Engineer: How can a binder cover exposed hydrophobic side chains while also satisfying the acidic residues around them? That is the problem at this site on a bacterial nucleotidyltransferase domain-containing protein.

The target: MPEIVEKIKTDLKKSLDKIYADKLKRLILFGSYARGDARSDSDMDFLVVLDIKDSELNVYDEISRMNDDVYDLVLEHEVTISVVPISEEKYQYSIMPFIVNARNEGIAA

The starting minibinder, our first parent: DEEEVREMLRNLHREFLFIANQFVEDDDDDDDDFYDDFADYIQYAVRDARRRAGRSNRRIETQLRRQARLALKYLKILLFGRRR

Predicted complex (target, then binder):
């Protein structure tokens, strides 16, 4: 795992802990960086698993809440970073392919 | 100069996220059709941002390309958010 990836994981976790505190259940790196086949312009993709009822979780609202902190890391490190907020229920039980892949090959931050 | 570019990119990113959500909320039918419309908007906005930067170099081009790709990714994430 390149040093820059570990620094981004750490900085992102710190920012999200400030925003969400106990509601942040998991921060999971998935996709090409988790699989080890990332290329030079590959995205760093994170699931943000939140202790918010699935029926009450609005994806746009949560992305907006995180957005300034996430994008500042994109600018600072010149790496594309995306965040996908989901409920714990959706993380555990969804059959959507990207969530299944994150469960199977994701790396906890 | 460099700080001005960073602020421009930050503002453009906020705009892209907001507009992406508008597209998702206004979608009547086909994901493919408004995906193309959003991609056209992004290309226009990137060209406009490049012009306002006043000069083009490899770093600015890389940043704009990264931002365009990120905007399209967030469109897909927002579409996911409309599903149960």
């Amino acid at each position: 795992m390149p040093e820059i990836v570990e620094k981004i994981k750490t900085d992102l976790k710190k920012s999200l802990d400030k925003i969400y505190a106990d509601k942040l259940k998991r921060l999971i790196l998935f996709g090409s960086y988790a699989r080890g086949d990332a290329r030079s312009d590959s995205d760093m993709d994170f699931l943000v698993v939140l202790d918010i009822k699935d029926s009450e979780l609005n994806v746009y609202d949560e992305i907006s809440r995180m957005n300034d902190d996430v994008y500042d890391l994109v600018l600072e490190h010149e790496v594309t970073i995306s965040v996908v907020p989901i409920s714990e229920e959706k993380y555990q039980y969804s059959i959507m392919p990207f969530i299944v892949n994150a469960r199977n090959e994701g790396i906890a931050a | 100069d460099e700080e001005e570019v960073r602020e421009m990119l930050r503002n453009l990113h906020r705009e892209f996220l907001f507009i992406a959500n508008q597209f998702v909320e206004d979608d009547d039918d086909d994901d493919d059709d408004f995906y193309d419309d959003f991609a056209d908007y992004i290309q226009y906005a990137v060209r406009d941002a490049r012009r306002r930067a006043g000069r083009s170099n490899r770093r600015i081009e890389t940043q704009l390309r990264r931002q365009a790709r990120l905007a399209l990714k967030y469109l897909k994430i927002l579409l996911f958010g409309r599903r149960r």

Analyst: Every structure and outcome here is a computed prediction, with no experiment behind it. The binder's first helix lies against a target helix bearing Y60, Y71 and L75. Its third helix follows the target strand around S82 and reaches target D43, D45 and E78.

Engineer: What does Q63K do in the binder's third helix?

Analyst: It is predicted to be neutral. The glutamine only grazes target L75 and E78, while lysine forms a salt bridge with E78, perhaps too exposed to water to add much.

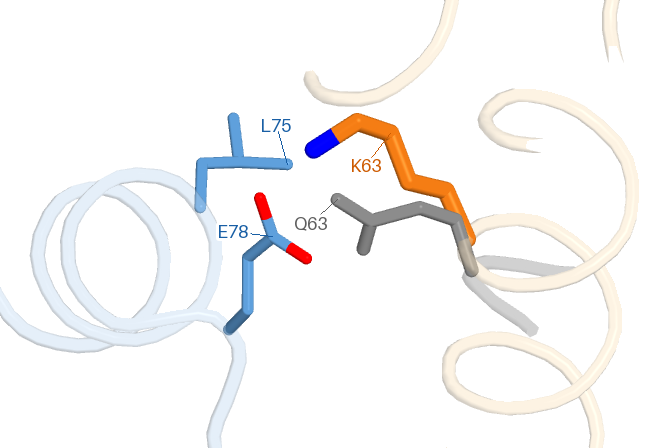
Q63K beside target L75 and E78, with the old side chain gray, the new one orange and target residues blue. The close-ups each come from a single predicted structure, whose polar contacts are dashed; the discussion ignores those that don't recur across predictions.

Engineer: And I77K, further along that helix?

Analyst: That design is predicted to bind far more weakly. I77 rests against target V84, and with lysine no reliable binding mode emerges. A charge probably suits this hydrophobic spot poorly.

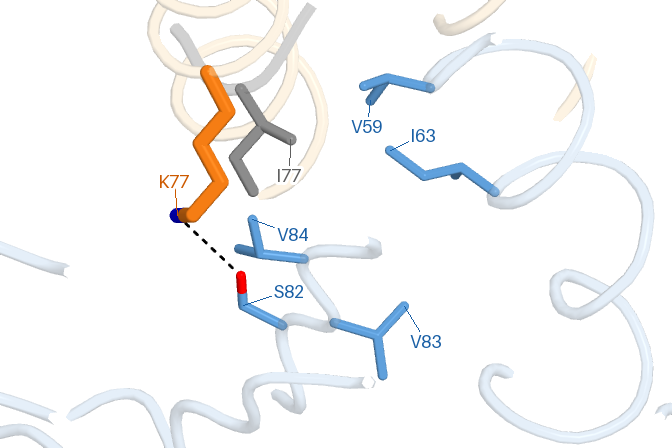
I77K with target V59, I63 and V84.

Engineer: What about R14N, L17T and R66L together?

Analyst: They rank far lower, with no dependable placement. In the parent, R14 pairs with target D68, L17 covers target Y60, I63 and N67, and R66 hydrogen-bonds to the backbone of target E78. Any of these losses could matter.

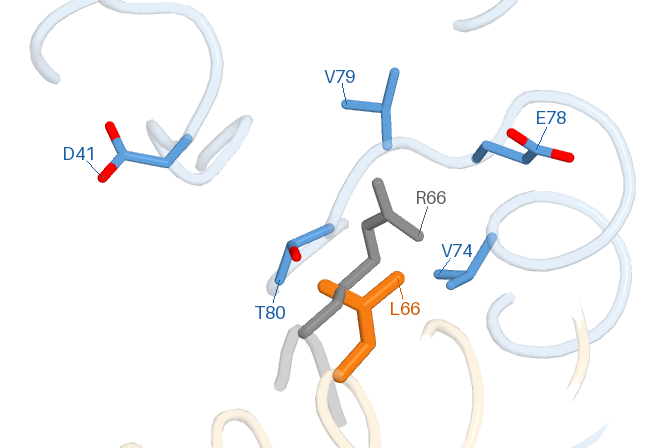
R66L near target V74, E78 and T80.

Engineer: How do H13I, R69K and Y74L fare?

Analyst: The design underperforms badly in silico, and its position is uncertain. The parent's H13 hydrogen-bonds to target N67, R69 to target T80 and the D41 backbone, and Y74 to the backbone of target V83. Lysine keeps the charge, but the other new side chains cannot hydrogen-bond.

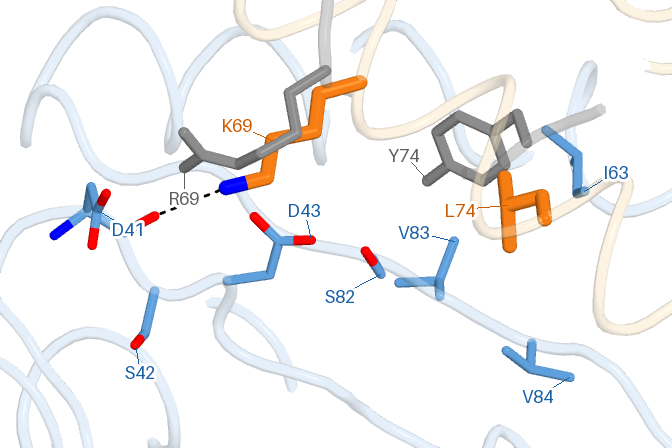
Y74L and R69K with target D41, D43, S82 and V83.

Engineer: Suppose we combine N21L, Q63N and R66K.

Analyst: Predicted binding is greatly diminished. N21 normally lies against target Y60, and R66 against target E78 and T80, while Q63 makes little contact. Without a credible complex, the cause stays unresolved.

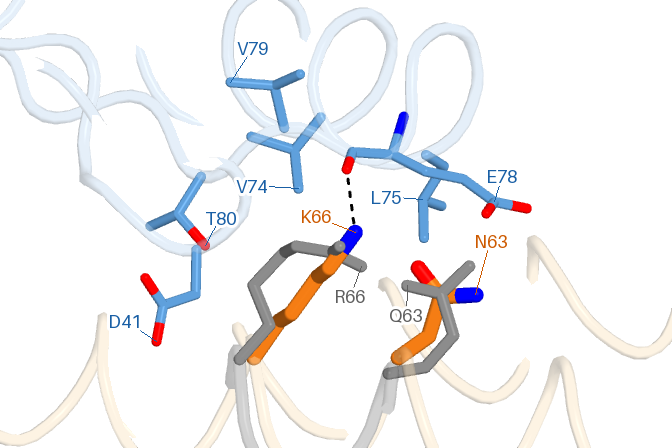
R66K and Q63N near target L75, E78 and T80.

Engineer: What comes of Q67T, in the third helix?

Analyst: It is predicted to boost binding, and this design becomes the parent. Both side chains hydrogen-bond to target Y71, and binder L9 now meets that ring too. The shorter threonine may let the helices settle around it.

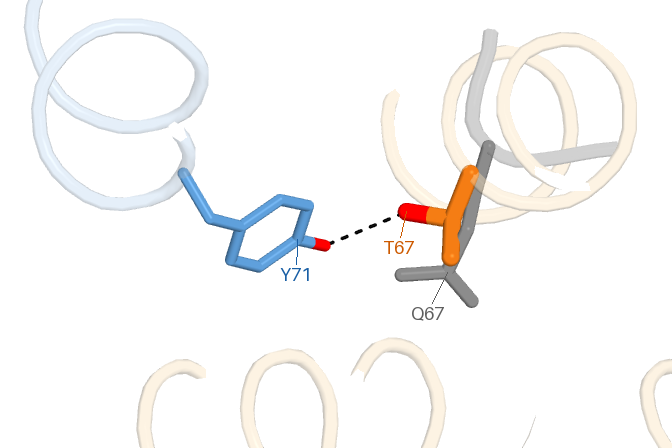
Q67T beside target Y71.

Engineer: And T62R on that parent?

Analyst: It ranks about level, so the parent stays. Threonine has no lasting contact, whereas arginine pairs with target E78. Again, an added salt bridge there brings no evident gain.

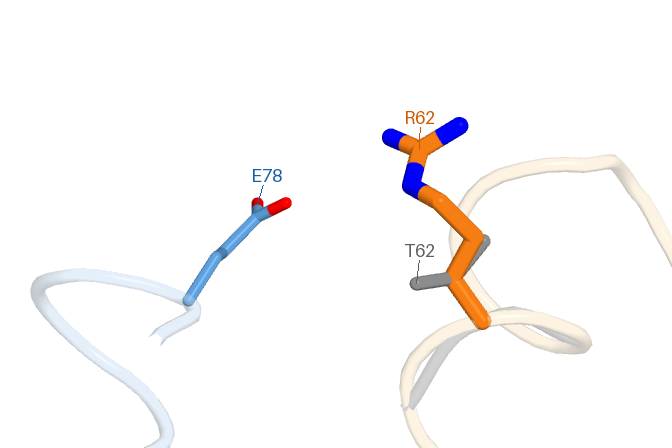
T62R beside target E78.

Engineer: What does R66L do alone?

Analyst: The substitution is predicted to be neutral and is not kept. Leucine gives up the backbone hydrogen bond to target E78 but still lies against target V74 and E78, trading T80 for V79. This points toward R14N or L17T in the earlier combination, although the parent differs.

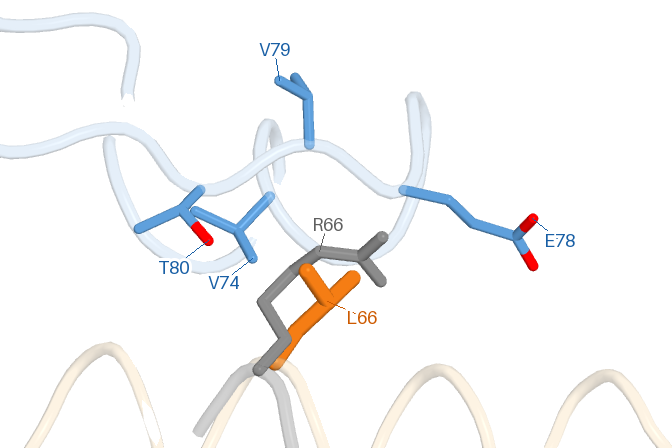
R66L with target V74, E78, V79 and T80.

Engineer: And R66L with Q22E and I77V?

Analyst: The ranking hardly moves, and the parent stands. Binder position 22 makes no steady contact, L66 behaves as before, and valine still meets target V84. Position 77 thus seems to tolerate a smaller hydrophobic residue.

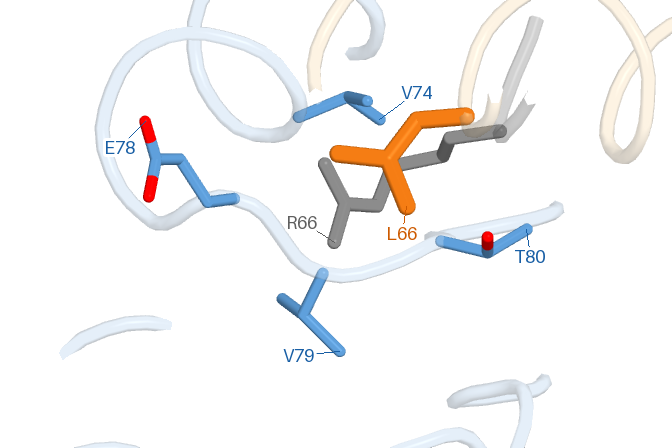
R66L among target V74, E78, V79 and T80.

Engineer: What about R47E, in the second helix?

Analyst: It is neutral in silico and is not retained. Neither side chain engages the target steadily, though binder R69 loses its hydrogen bond to the backbone of target D41.

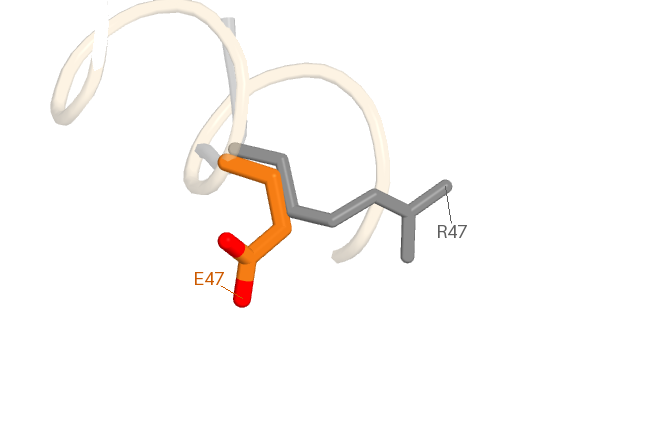
R47E, with no target residue near enough to draw.

Engineer: How about F18M, R66Y and K73R?

Analyst: That design ranks lower. Position 18 still only brushes target Y60, and tyrosine preserves the backbone bond to target E78. R73 keeps the salt bridge to target D45 but loses D43, while binder L9 leaves target L75. Those losses may explain it, though no substitution is isolated.

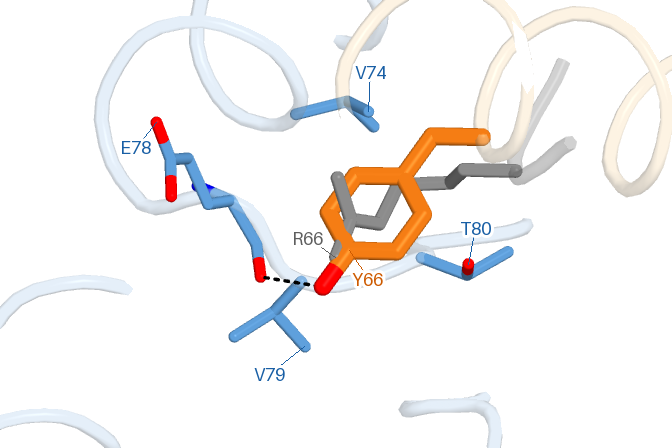
R66Y with target V74, E78 and V79.

Engineer: And R69L, K73V and F80Y?

Analyst: They are predicted to be strongly deleterious, leaving no convincing complex. The positive charges facing target D43 and D45 disappear, and a hydroxyl is added where F80 meets a largely hydrophobic patch including target V84, M96 and F98. Either change could be costly.

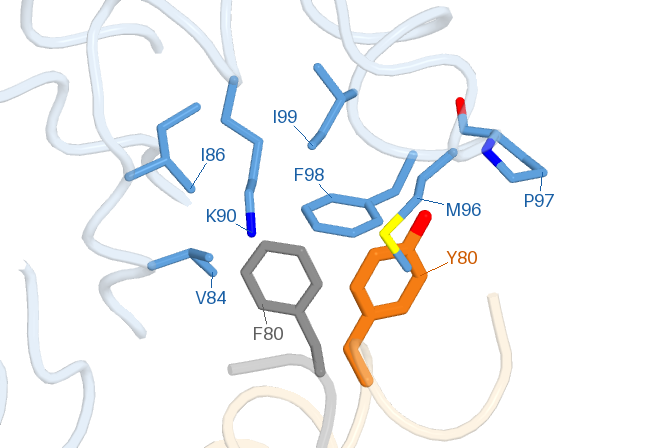
F80Y, overlaid on the parent's pose, with target V84, M96 and F98.

Engineer: What happens with L9F, N21R and L70M?

Analyst: The design is predicted to bind more weakly. F9 retains target Y71 but loses L75, R21 still meets target Y60, and M70 exchanges target S82 for V74. Binder Q63 gains contacts, yet the altered shapes may fit less well overall.

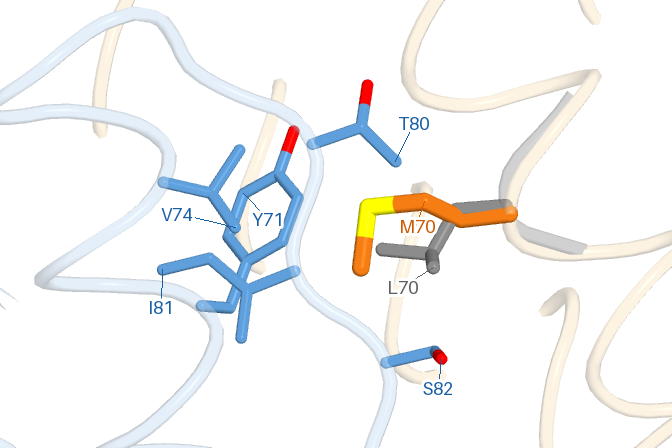
L70M with target Y71, V74, T80 and S82.

Engineer: And R10H, in the first helix?

Analyst: Predicted binding is essentially unchanged, so arginine stays. Histidine keeps contact with target Y71, adds D68 and replaces the salt bridge to target D72 with a hydrogen bond. Binder R6 now pairs with D72, possibly compensating.

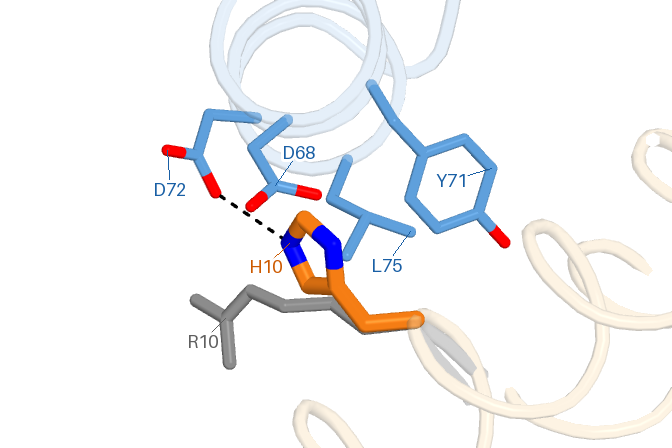
R10H with target D68, Y71 and D72.

Engineer: What do R69I, K73I and Y74W give?

Analyst: A design that ranks far lower and has no trustworthy pose. The partners for target D43 and D45 are again removed, along with the tyrosine that bonds to the backbone of target V83. The recurrence suggests the charges matter, but other substitutions accompany them each time.

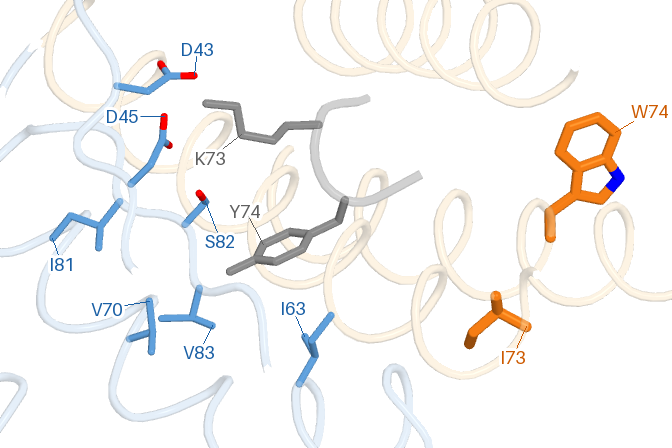
Y74W and K73I, overlaid on the parent's pose, with target D43, D45 and V83.

Engineer: And R84S, at the binder's tail?

Analyst: It ranks alongside the parent and is not adopted. Arginine skims target D54 and K90, while serine hydrogen-bonds to K90. A bond from a presumably mobile terminus may be worth little.

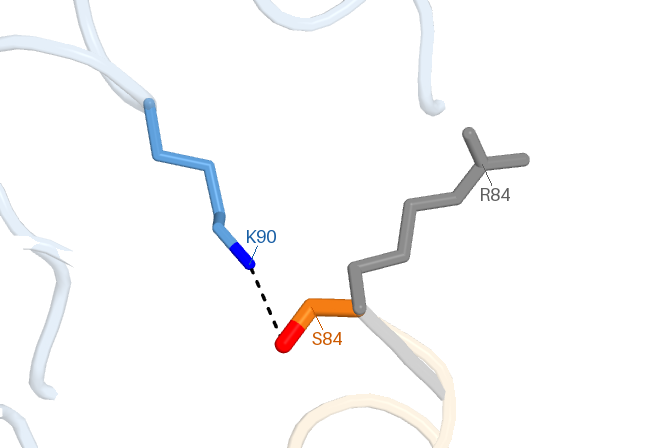
R84S beside target K90.

Engineer: What does N21L do by itself?

Analyst: It underperforms in silico. Leucine still meets target Y60, and binder V24 joins it, but binder L17 loses target Y60 and I63, and binder L70 loses target T80. Added hydrophobicity here appears to disturb packing elsewhere.

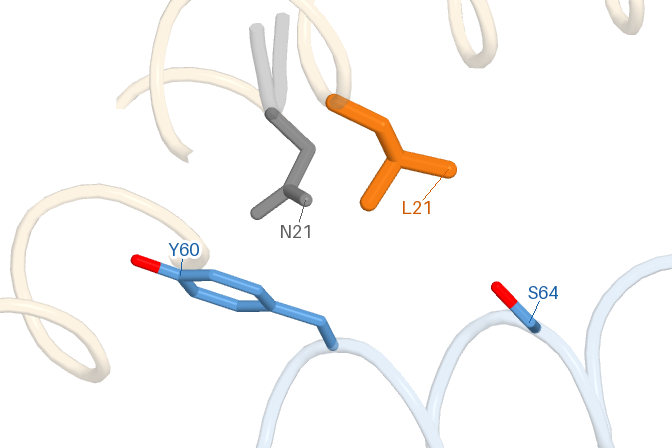
N21L with target Y60 and S64.

Engineer: How about L9M, Q63L and R66L?

Analyst: This design is predicted to bind more tightly and becomes the parent. M9 keeps target Y71 and L75, L63 packs against target L75 where glutamine hardly reaches, and L66 lies on target E78 and V79. Binder R10 and R59 gain contacts with target L75, and binder R58 pairs with target E78. Fuller coverage of L75 may be the reason. R66L alone is predicted to be neutral, but no single substitution can take the credit.

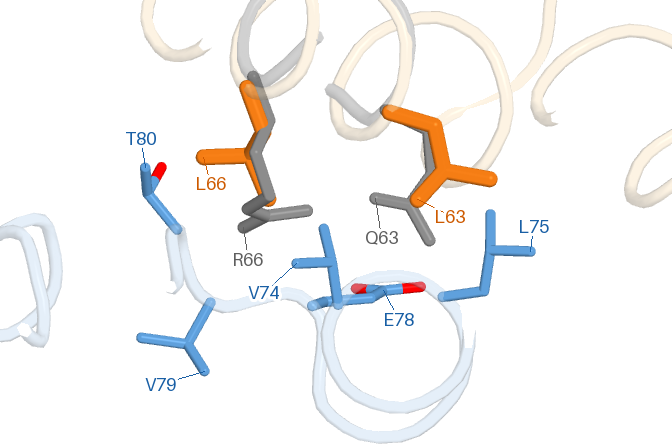
R66L and Q63L with target L75, E78 and V79.

Engineer: Which design is best overall?

Analyst: That one, carrying L9M, Q63L, R66L and Q67T. It ranks far higher than the start, with a confidently predicted interface.

Its sequence: DEEEVREMMRNLHREFLFIANQFVEDDDDDDDDFYDDFADYIQYAVRDARRRAGRSNRRIETLLRLTARLALKYLKILLFGRRR

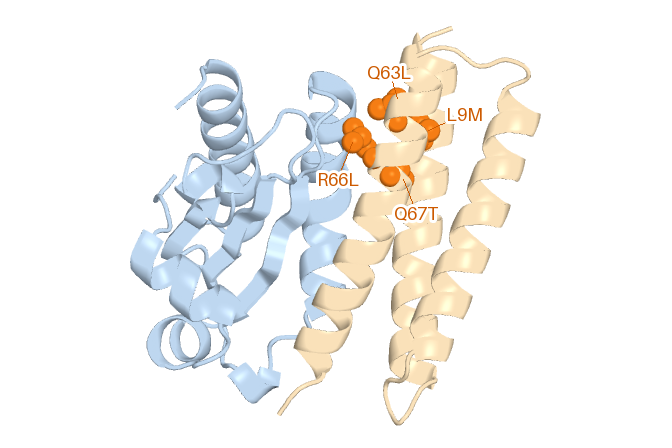
The final complex, with the target pale blue, the binder pale orange and side chains that differ from the start as orange spheres.

Engineer: So what does this target want from a binder?

Analyst: The predictions favor hydrophobic coverage flanked by specific polar contacts. On the binder, that means methionine at 9 and leucines at 63 and 70 around target Y71 and L75, with threonine at 67 bonding to Y71. It also means leucine at 17 against target Y60 and I63, and isoleucine or valine at 77 against target V84.

They also favor keeping binder R69 and K73 opposite the target's D43 and D45 patch, along with binder H13, R14, Y74 and F80, although that evidence comes from combined substitutions. Binder position 10 accepts arginine or histidine, and 66 arginine or leucine.

The predictions argue against lysine at 77, leucine in place of asparagine at 21, and combinations that strip the charges from 69 and 73. Extra salt bridges to target E78 from positions 62 or 63 offer no predicted gain on their own.